The starting design is a nanobody against an MSMEG_0570 family nitrogen starvation response protein from Halomonas.

Target: MPAIHFHVRWPDGSEDQCYSPSTVLKEYFQVGERLSVDAFVERADIALEAASQRVEQKFGFFCSSAMDQSTAIKAKAQQFGNNPQDMVEIIRID

Starting nanobody: QVQLVESGGGSVQAGGSLRLSCAASGSFFGTKPNGWYRQAPGKQRELVAAITTSGVSVYADFVKGRFTISRDNAKNTVYLQMNSLKPEDTAVYYCKARAADASGYGGSAPYWGQGTQVTVSS

Computed backbone of the complex, before any changes:
Amino acid sequence: MPAIHFHVRWPDGSEDQCYSPSTVLKEYFQVGERLSVDAFVERADIALEAASQRVEQKFGFFCSSAMDQSTAIKAKAQQFGNNPQDMVEIIRID
Amino acid sequence: QVQLVESGGGSVQAGGSLRLSCAASGSFFGTKPNGWYRQAPGKQRELVAAITTSGVSVYADFVKGRFTISRDNAKNTVYLQMNSLKPEDTAVYYCKARAADASGYGGSAPYWGQGTQVTVSS
């Protein structure tokens, strides 16, 4: 099961290497895309849930790494509140 | 407190169609419905479809183009159009919702509807 990473730049300039247990993640983000913090969290959550289910269905075991990643994204997002001018940029998917 | 109101379930013959709806009542800054899950007896709850407020959608592999998720942001409502139903689609279908903003995501559990039964007979 090939894992993939999506690298993002948060509104404060910090960068995170986010993990997905499935390449299905590539269907939901494009490099160079900029999203509000809320939009990023929303899309990442459903994309990671789809990735987790894909792994469970193919291998028969629960994969907690996608849920852990979604939780980490949500925790980081709390630092920025609900400012619609704060944007997350997708830097790289590899 | 937010309530998720599911409707549209019922019994249908194989090949038939149903449309599920899920609305968040009393919410204007609260919880946003964003997906449908299902659970058949003796099985784990599994994702069927989910959608963002901007219209980005995901589907489980077993859907294979038979179901379409959509949302009406003005009504804070998500829909699942279920076509070409098969007996294996028989399950309780649950609406899932998320917290309304990024600052509300940390530590909060998702909200679940009560579930609506879908029964597909051969």

Numbering is sequential along each chain. The binder sits on a largely helical surface, with CDR2 against target Glu42, Arg43 and Ile46, its framework against Glu49, Ala50, Gln53 and Arg54, and CDR3 reaching Asp38 and Lys74. All structures and effects come from comparing computed models, not from measurement. Each mutant is judged against the parent sequence, the best so far, and replacements are always in the binder.

## Mutant 1

Problem: Would Val56→Ala + Gly106→Leu make the binder better?

Solution: Probably not; it looks far worse, with no reliable pose. Alanine shortens a side chain resting on target Arg43, while leucine adds bulk near target Lys74 and Gln78. Either could be responsible.

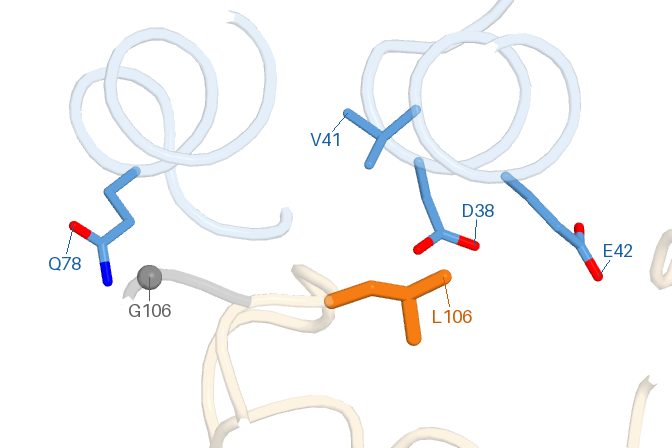
Gly106→Leu overlaid on the parent pose near target Val41 and Glu42, with old side chains gray, new orange and target residues blue. Each close-up shows one of several predicted models, with close polar atoms joined by dashes; the description keeps to bonds found in a majority of the models.

## Mutant 2

Problem: What is the net effect of Ile51→Leu + Tyr105→Ser?

Solution: A large predicted loss, without a credible pose. Ile51 only grazes the target, but Tyr105 hydrogen-bonds to target Asp38 and packs against Val41 and Lys74, a span serine probably cannot cover.

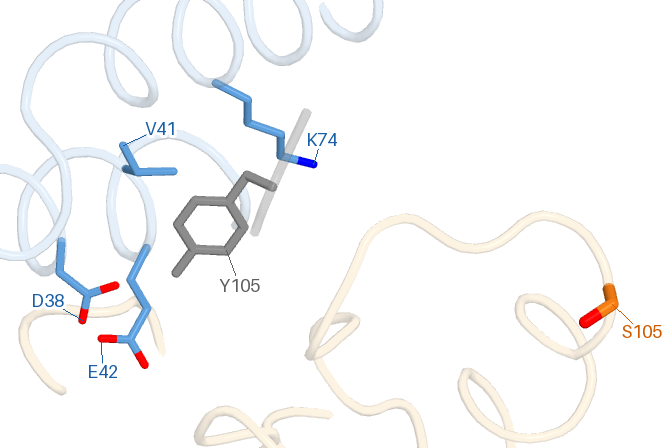
Tyr105→Ser overlaid on the parent pose near target Asp38, Val41 and Lys74.

## Mutant 3

Problem: What's the binding verdict on Thr52→Arg + Thr53→Arg + Arg98→Tyr?

Solution: Unfavorable: much weaker predicted binding, and no settled pose. Two arginines may crowd the threonines' site around target Glu42, and tyrosine cannot keep Arg98's salt bridges to target Asp38 and Glu42.

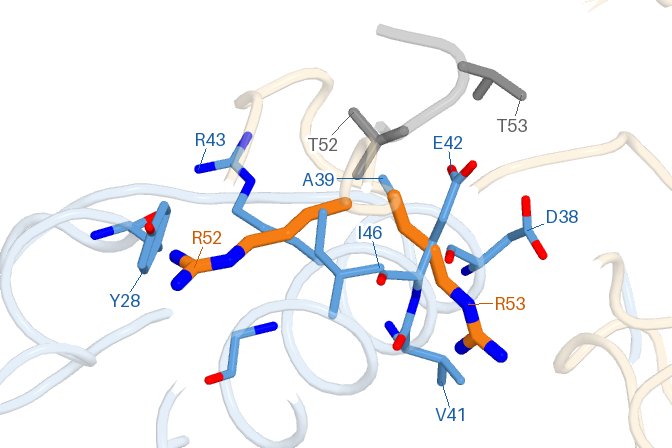
Thr52→Arg + Thr53→Arg overlaid on the parent pose near target Glu42, Arg43 and Ile46.

## Mutant 4

Problem: Evaluate Val58→Ile + Tyr105→Lys: better, worse or equivalent?

Solution: A far worse binder in the model, which cannot place it confidently. Isoleucine may overfill Val58's niche among target Tyr28, Ile46 and Ala50; lysine trades a ring for positive charge beside target Lys74.

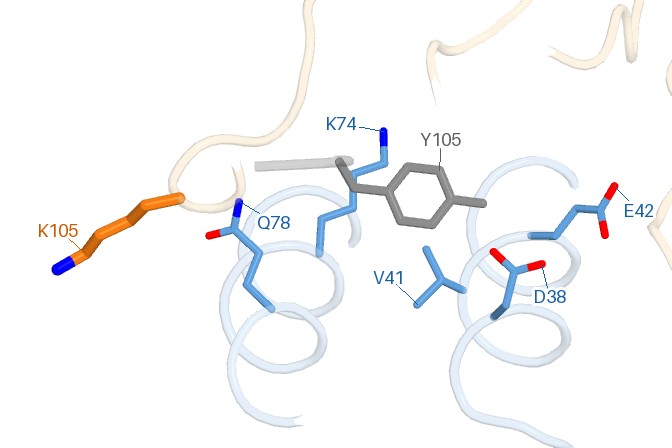
Tyr105→Lys overlaid on the parent pose near target Asp38 and Lys74.

## Mutant 5

Problem: Would Ala100→Arg + Ser103→Tyr + Gly106→Leu improve the binder?

Solution: Probably, yes; it becomes the parent sequence. Three marginal residues make real contacts: Arg100 pairs with target Asp38, Tyr103 packs on Gln78, and Leu106 on Glu42 and Asp45. Together they apparently outweigh losing Arg98's bridge to target Glu42 and Tyr105's bond to Asp38. Leucine's fit here casts suspicion on Ala56 in mutant 1.

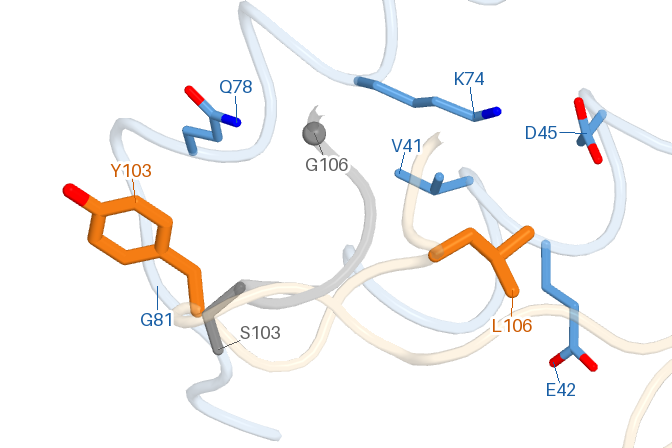
Gly106→Leu + Ser103→Tyr near target Glu42, Asp45 and Gln78, with the old binder overlaid on the new pose.

## Mutant 6

Problem: What net effect does Ile51→Phe + Tyr105→Phe have?

Solution: A large predicted loss, with no dependable pose. Parent Tyr105 now hydrogen-bonds to the backbone of target Gly81 and Asn82, which phenylalanine, lacking the hydroxyl, cannot do. Bulk at 51 may also disturb CDR2.

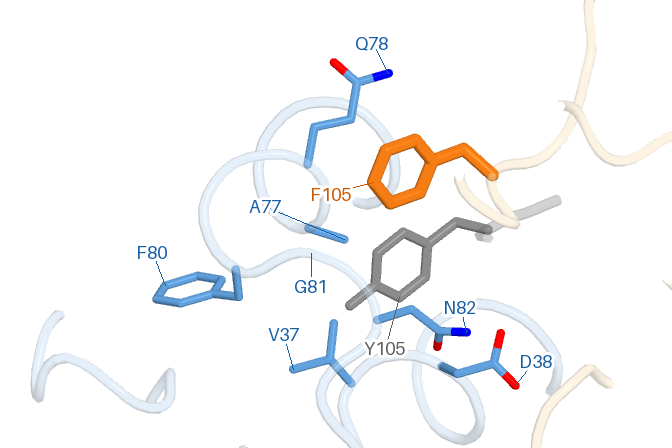
Tyr105→Phe overlaid on the parent pose near target Gly81 and Asn82.

## Mutant 7

Problem: What's the verdict on Pro33→Arg + Thr53→Ser + Arg98→Lys?

Solution: Unfavorable: far weaker predicted binding, with placement uncertain. Serine keeps the hydroxyl facing target Glu42, and lysine keeps the charge. Pro33 has no lasting target contact, so contacts offer little explanation.

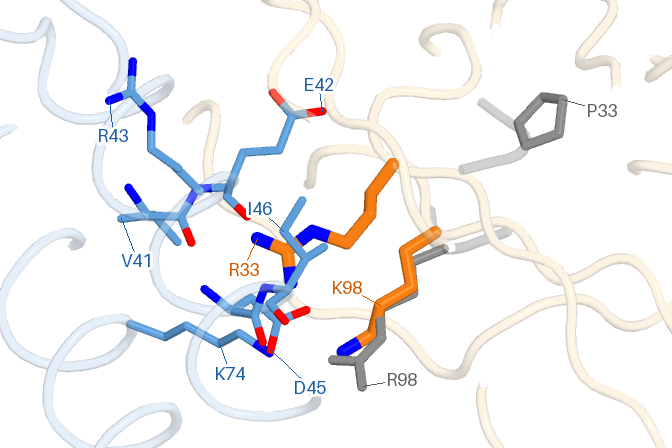
Pro33→Arg + Arg98→Lys overlaid on the parent pose near target Glu42, Asp45 and Lys74.

## Mutant 8

Problem: Is Ile51→Phe + Arg100→Tyr better, worse or equivalent?

Solution: Far worse by prediction, with no convincing pose. Neutral tyrosine cannot form Arg100's salt bridge to target Asp38, though Phe51, shared with mutant 6, is also suspect.

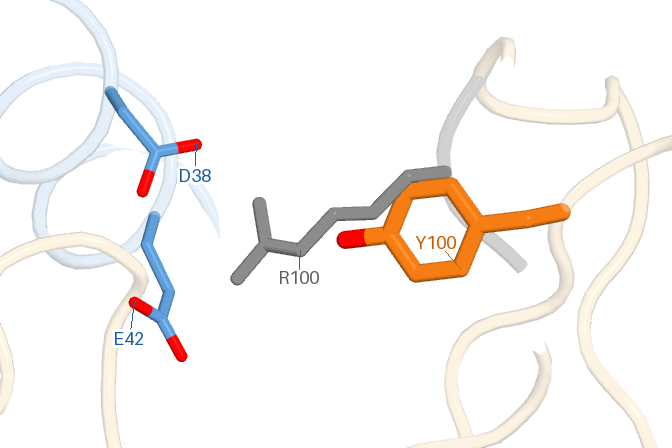
Arg100→Tyr overlaid on the parent pose near target Asp38 and Glu42.

## Mutant 9

Problem: Would Ser57→Pro + Gly107→Gln help?

Solution: Probably not; it looks far worse. Gln107 merely brushes target Lys74 and Gln78, and Pro57 loses serine's faint touch on Tyr28. Binder Thr52 stops packing on target Glu42 and Ile46, perhaps because proline distorts CDR2.

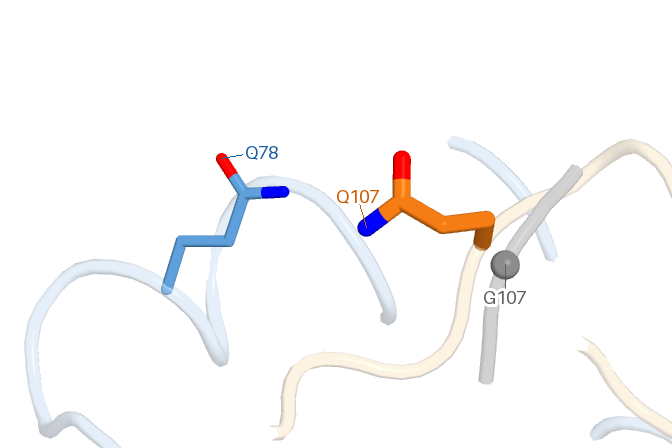
Gly107→Gln near target Gln78.

## Mutant 10

Problem: What is the net effect of Thr53→Ser + Arg98→Lys?

Solution: A predicted gain, and both are carried forward. Ser53 gives up packing but keeps both hydrogen bonds to target Glu42. Lys98, still near target Lys74, adds a salt bridge to Asp45, plausibly the benefit. Mutant 7 differs only by Pro33→Arg, which therefore accounts for that loss.

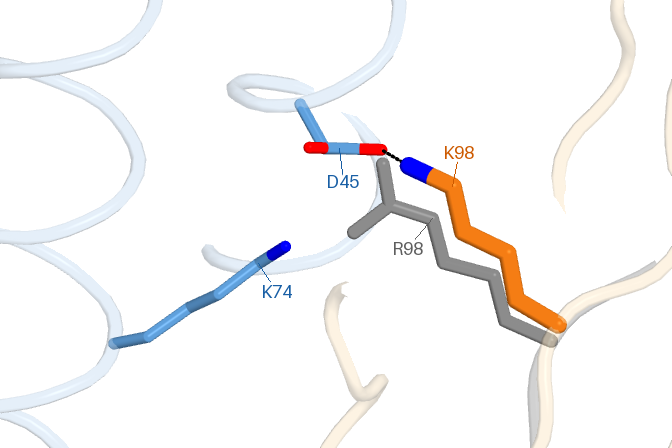
Arg98→Lys near target Asp45 and Lys74.

## Mutant 11

Problem: What's the binding verdict on Asn34→Arg + Gly107→Tyr?

Solution: Unfavorable: weaker predicted binding. Arg34 bridges to target Glu42, where asparagine only skimmed Ile46. However, position 107 loses its backbone hydrogen bond to target Lys74, and Leu106 leaves Asp45. This stretch may need glycine's flexibility.

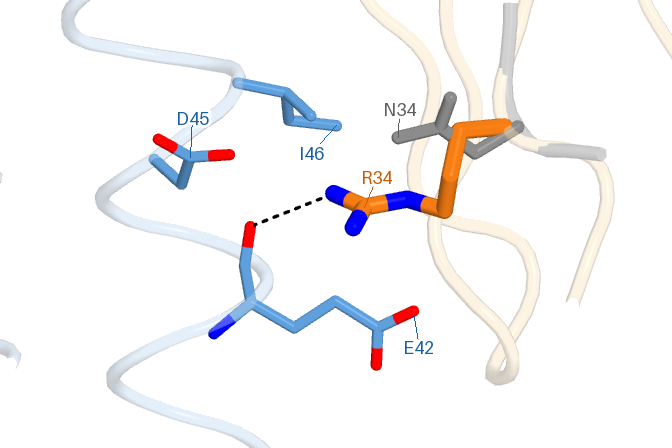
Asn34→Arg near target Glu42, Asp45 and Ile46.

## Mutant 12

Problem: Evaluate Val56→Ala + Ala102→Ser: better, worse or equivalent?

Solution: Predicted to be far worse, with no reliable pose. Ala102 makes no consistent target contact, so reduced packing on target Arg43 seems the likelier cause.

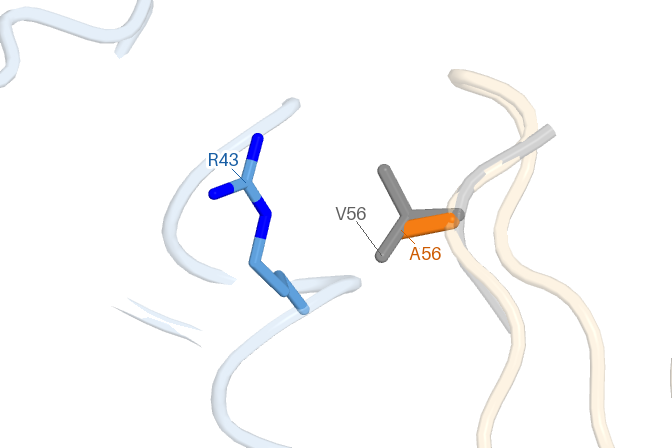
Val56→Ala overlaid on the parent pose near target Arg43.

## Mutant 13

Problem: Would Val56→Ala + Ala102→Tyr make a better binder?

Solution: Probably not; it looks far worse and again lacks a trustworthy pose. Ala56 now fares badly with three different partners, suggesting that valine's branched side chain matters against target Arg43.

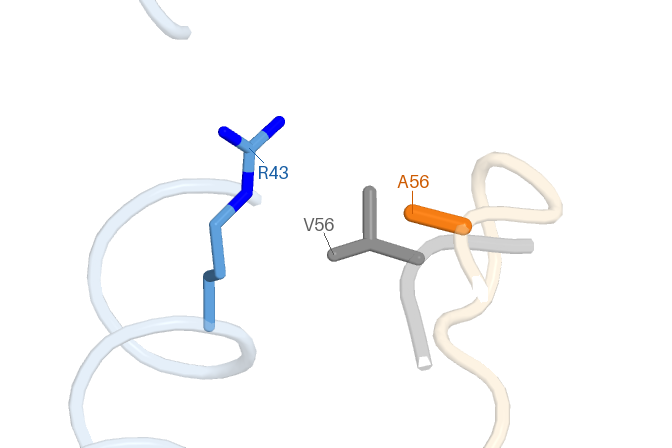
Val56→Ala beside target Arg43.

## Mutant 14

Problem: What is the net effect of Ser53→Pro + Val58→Thr + Ser108→Asn?

Solution: A large predicted loss. Proline, lacking both hydroxyl and backbone NH, forfeits the hydrogen bonds to target Glu42. Thr58 bonds to target Tyr28 but leaves Ala50, while Asn108 preserves serine's bond to Lys74. Several framework contacts also vanish, so the CDR2 changes look likelier culprits.

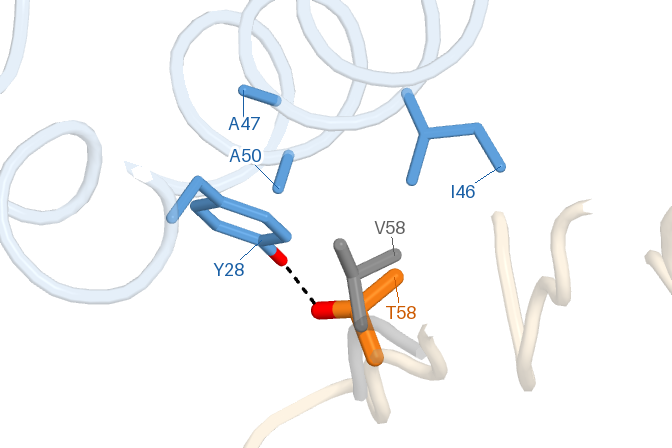
Val58→Thr near target Tyr28, Ile46 and Ala50.

## Mutant 15

Problem: What's the verdict on Tyr103→Arg + Ser108→Glu?

Solution: Favorable: stronger predicted binding, making this the parent sequence. Glu108 turns a hydrogen bond with target Lys74 into a salt bridge and bonds to Thr71, despite nearby Asp45. Arg103 loses tyrosine's packing on target Gln78, so glutamate probably contributes more, though neither is tested alone.

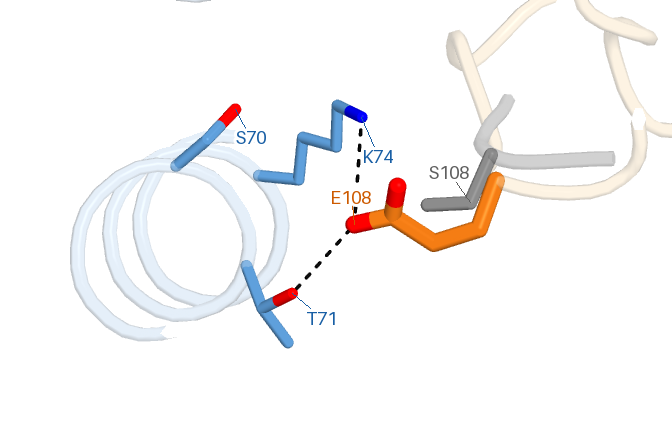
Ser108→Glu near target Thr71 and Lys74.

## Mutant 16

Problem: Is Lys96→Glu + Leu106→Phe better, worse or equivalent?

Solution: Far worse in the model, with no settled pose. Reversing Lys96's charge should turn its salt bridge with target Glu49 into repulsion. Phenylalanine may also overfill leucine's place among target Val41, Glu42, Asp45 and Lys74.

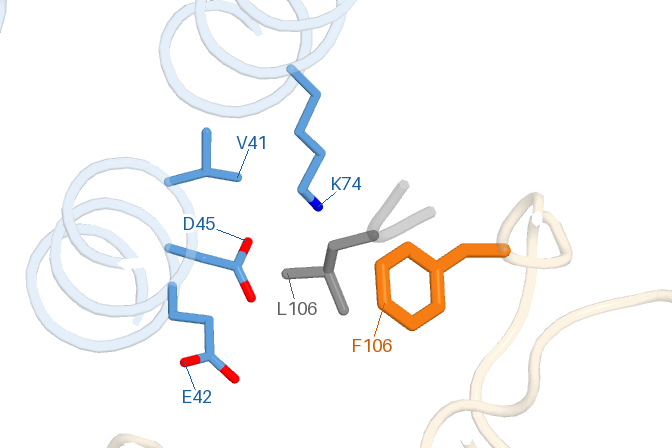
Leu106→Phe overlaid on the parent pose near target Val41, Glu42, Asp45 and Lys74.

## Mutant 17

Problem: Would Val56→Glu + Arg103→Gln + Glu108→Gln improve binding?

Solution: Probably not; it looks far worse. Glu56 pairs with target Arg43, but binder Thr52 loses its packing there. Gln108 hydrogen-bonds to target Thr71 and Lys74 without the salt bridge, and position 103 stays peripheral. The new ion pair apparently cannot repay these losses.

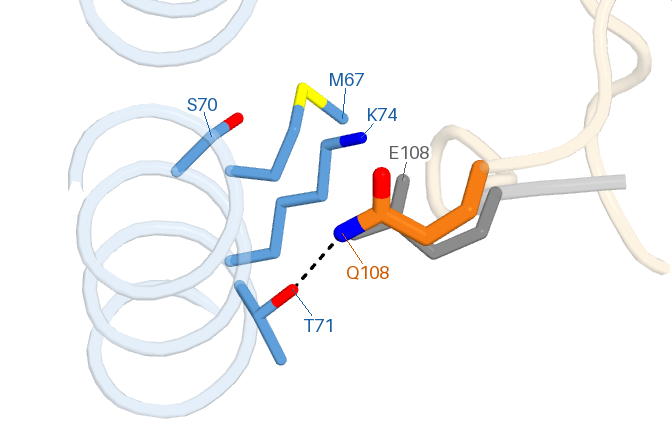
Glu108→Gln near target Thr71 and Lys74.

## Mutant 18

Problem: What is the net effect of Val58→Phe + Arg103→Ile + Tyr105→Pro?

Solution: A large predicted loss, with a shifted pose. Phe58 trades target Ile46 and Ala50 for Arg43, suggesting it is too bulky. Ile103 and Pro105 hold no steady contact, sacrificing Tyr105's packing on target Gln78 and its bond to Phe80's backbone.

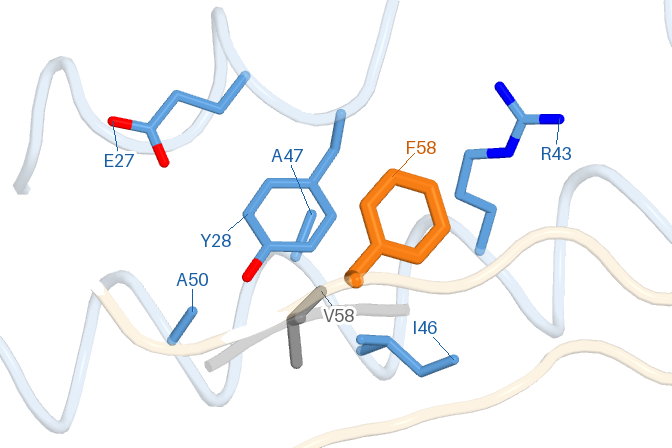
Val58→Phe near target Tyr28, Arg43, Ile46 and Ala50.

## What the target wants

The best design is mutant 15, predicted to bind far better than the start, with a confidently modelled interface. It carries Thr53→Ser + Arg98→Lys + Ala100→Arg + Ser103→Arg + Gly106→Leu + Ser108→Glu.

Final nanobody: QVQLVESGGGSVQAGGSLRLSCAASGSFFGTKPNGWYRQAPGKQRELVAAITSSGVSVYADFVKGRFTISRDNAKNTVYLQMNSLKPEDTAVYYCKAKARDARGYLGEAPYWGQGTQVTVSS

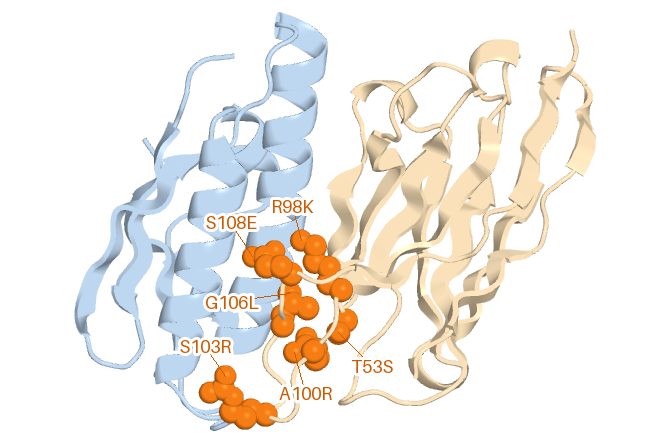
The final complex, target pale blue and binder pale orange, with side chains that differ from the start as orange spheres.

The predictions favor compact CDR2 side chains: Thr52, Val56 and Val58 against target Arg43, Ile46 and Tyr28, and a small hydroxyl residue at 53 for target Glu42. Binder framework residues Tyr37, Leu47 and Asp61 hold target Glu49, Ala50 and Arg54, respectively.

In CDR3, they favor matched charges: Lys96 for target Glu49, Lys98 for Asp45, Arg100 for Asp38 and Glu42, and Glu108 for Lys74. Binder Tyr105 supplies a ring and hydroxyl, Leu106 moderate nonpolar bulk, and Gly107 a backbone bond to target Lys74.

They disfavor arginine at binder position 33 and, less certainly because replacements come in groups, proline or bulk in CDR2, shrinking or charging Val56, and replacing Ile51, Tyr105 or Gly107. An extra salt bridge does not appear worthwhile when existing packing is lost with it.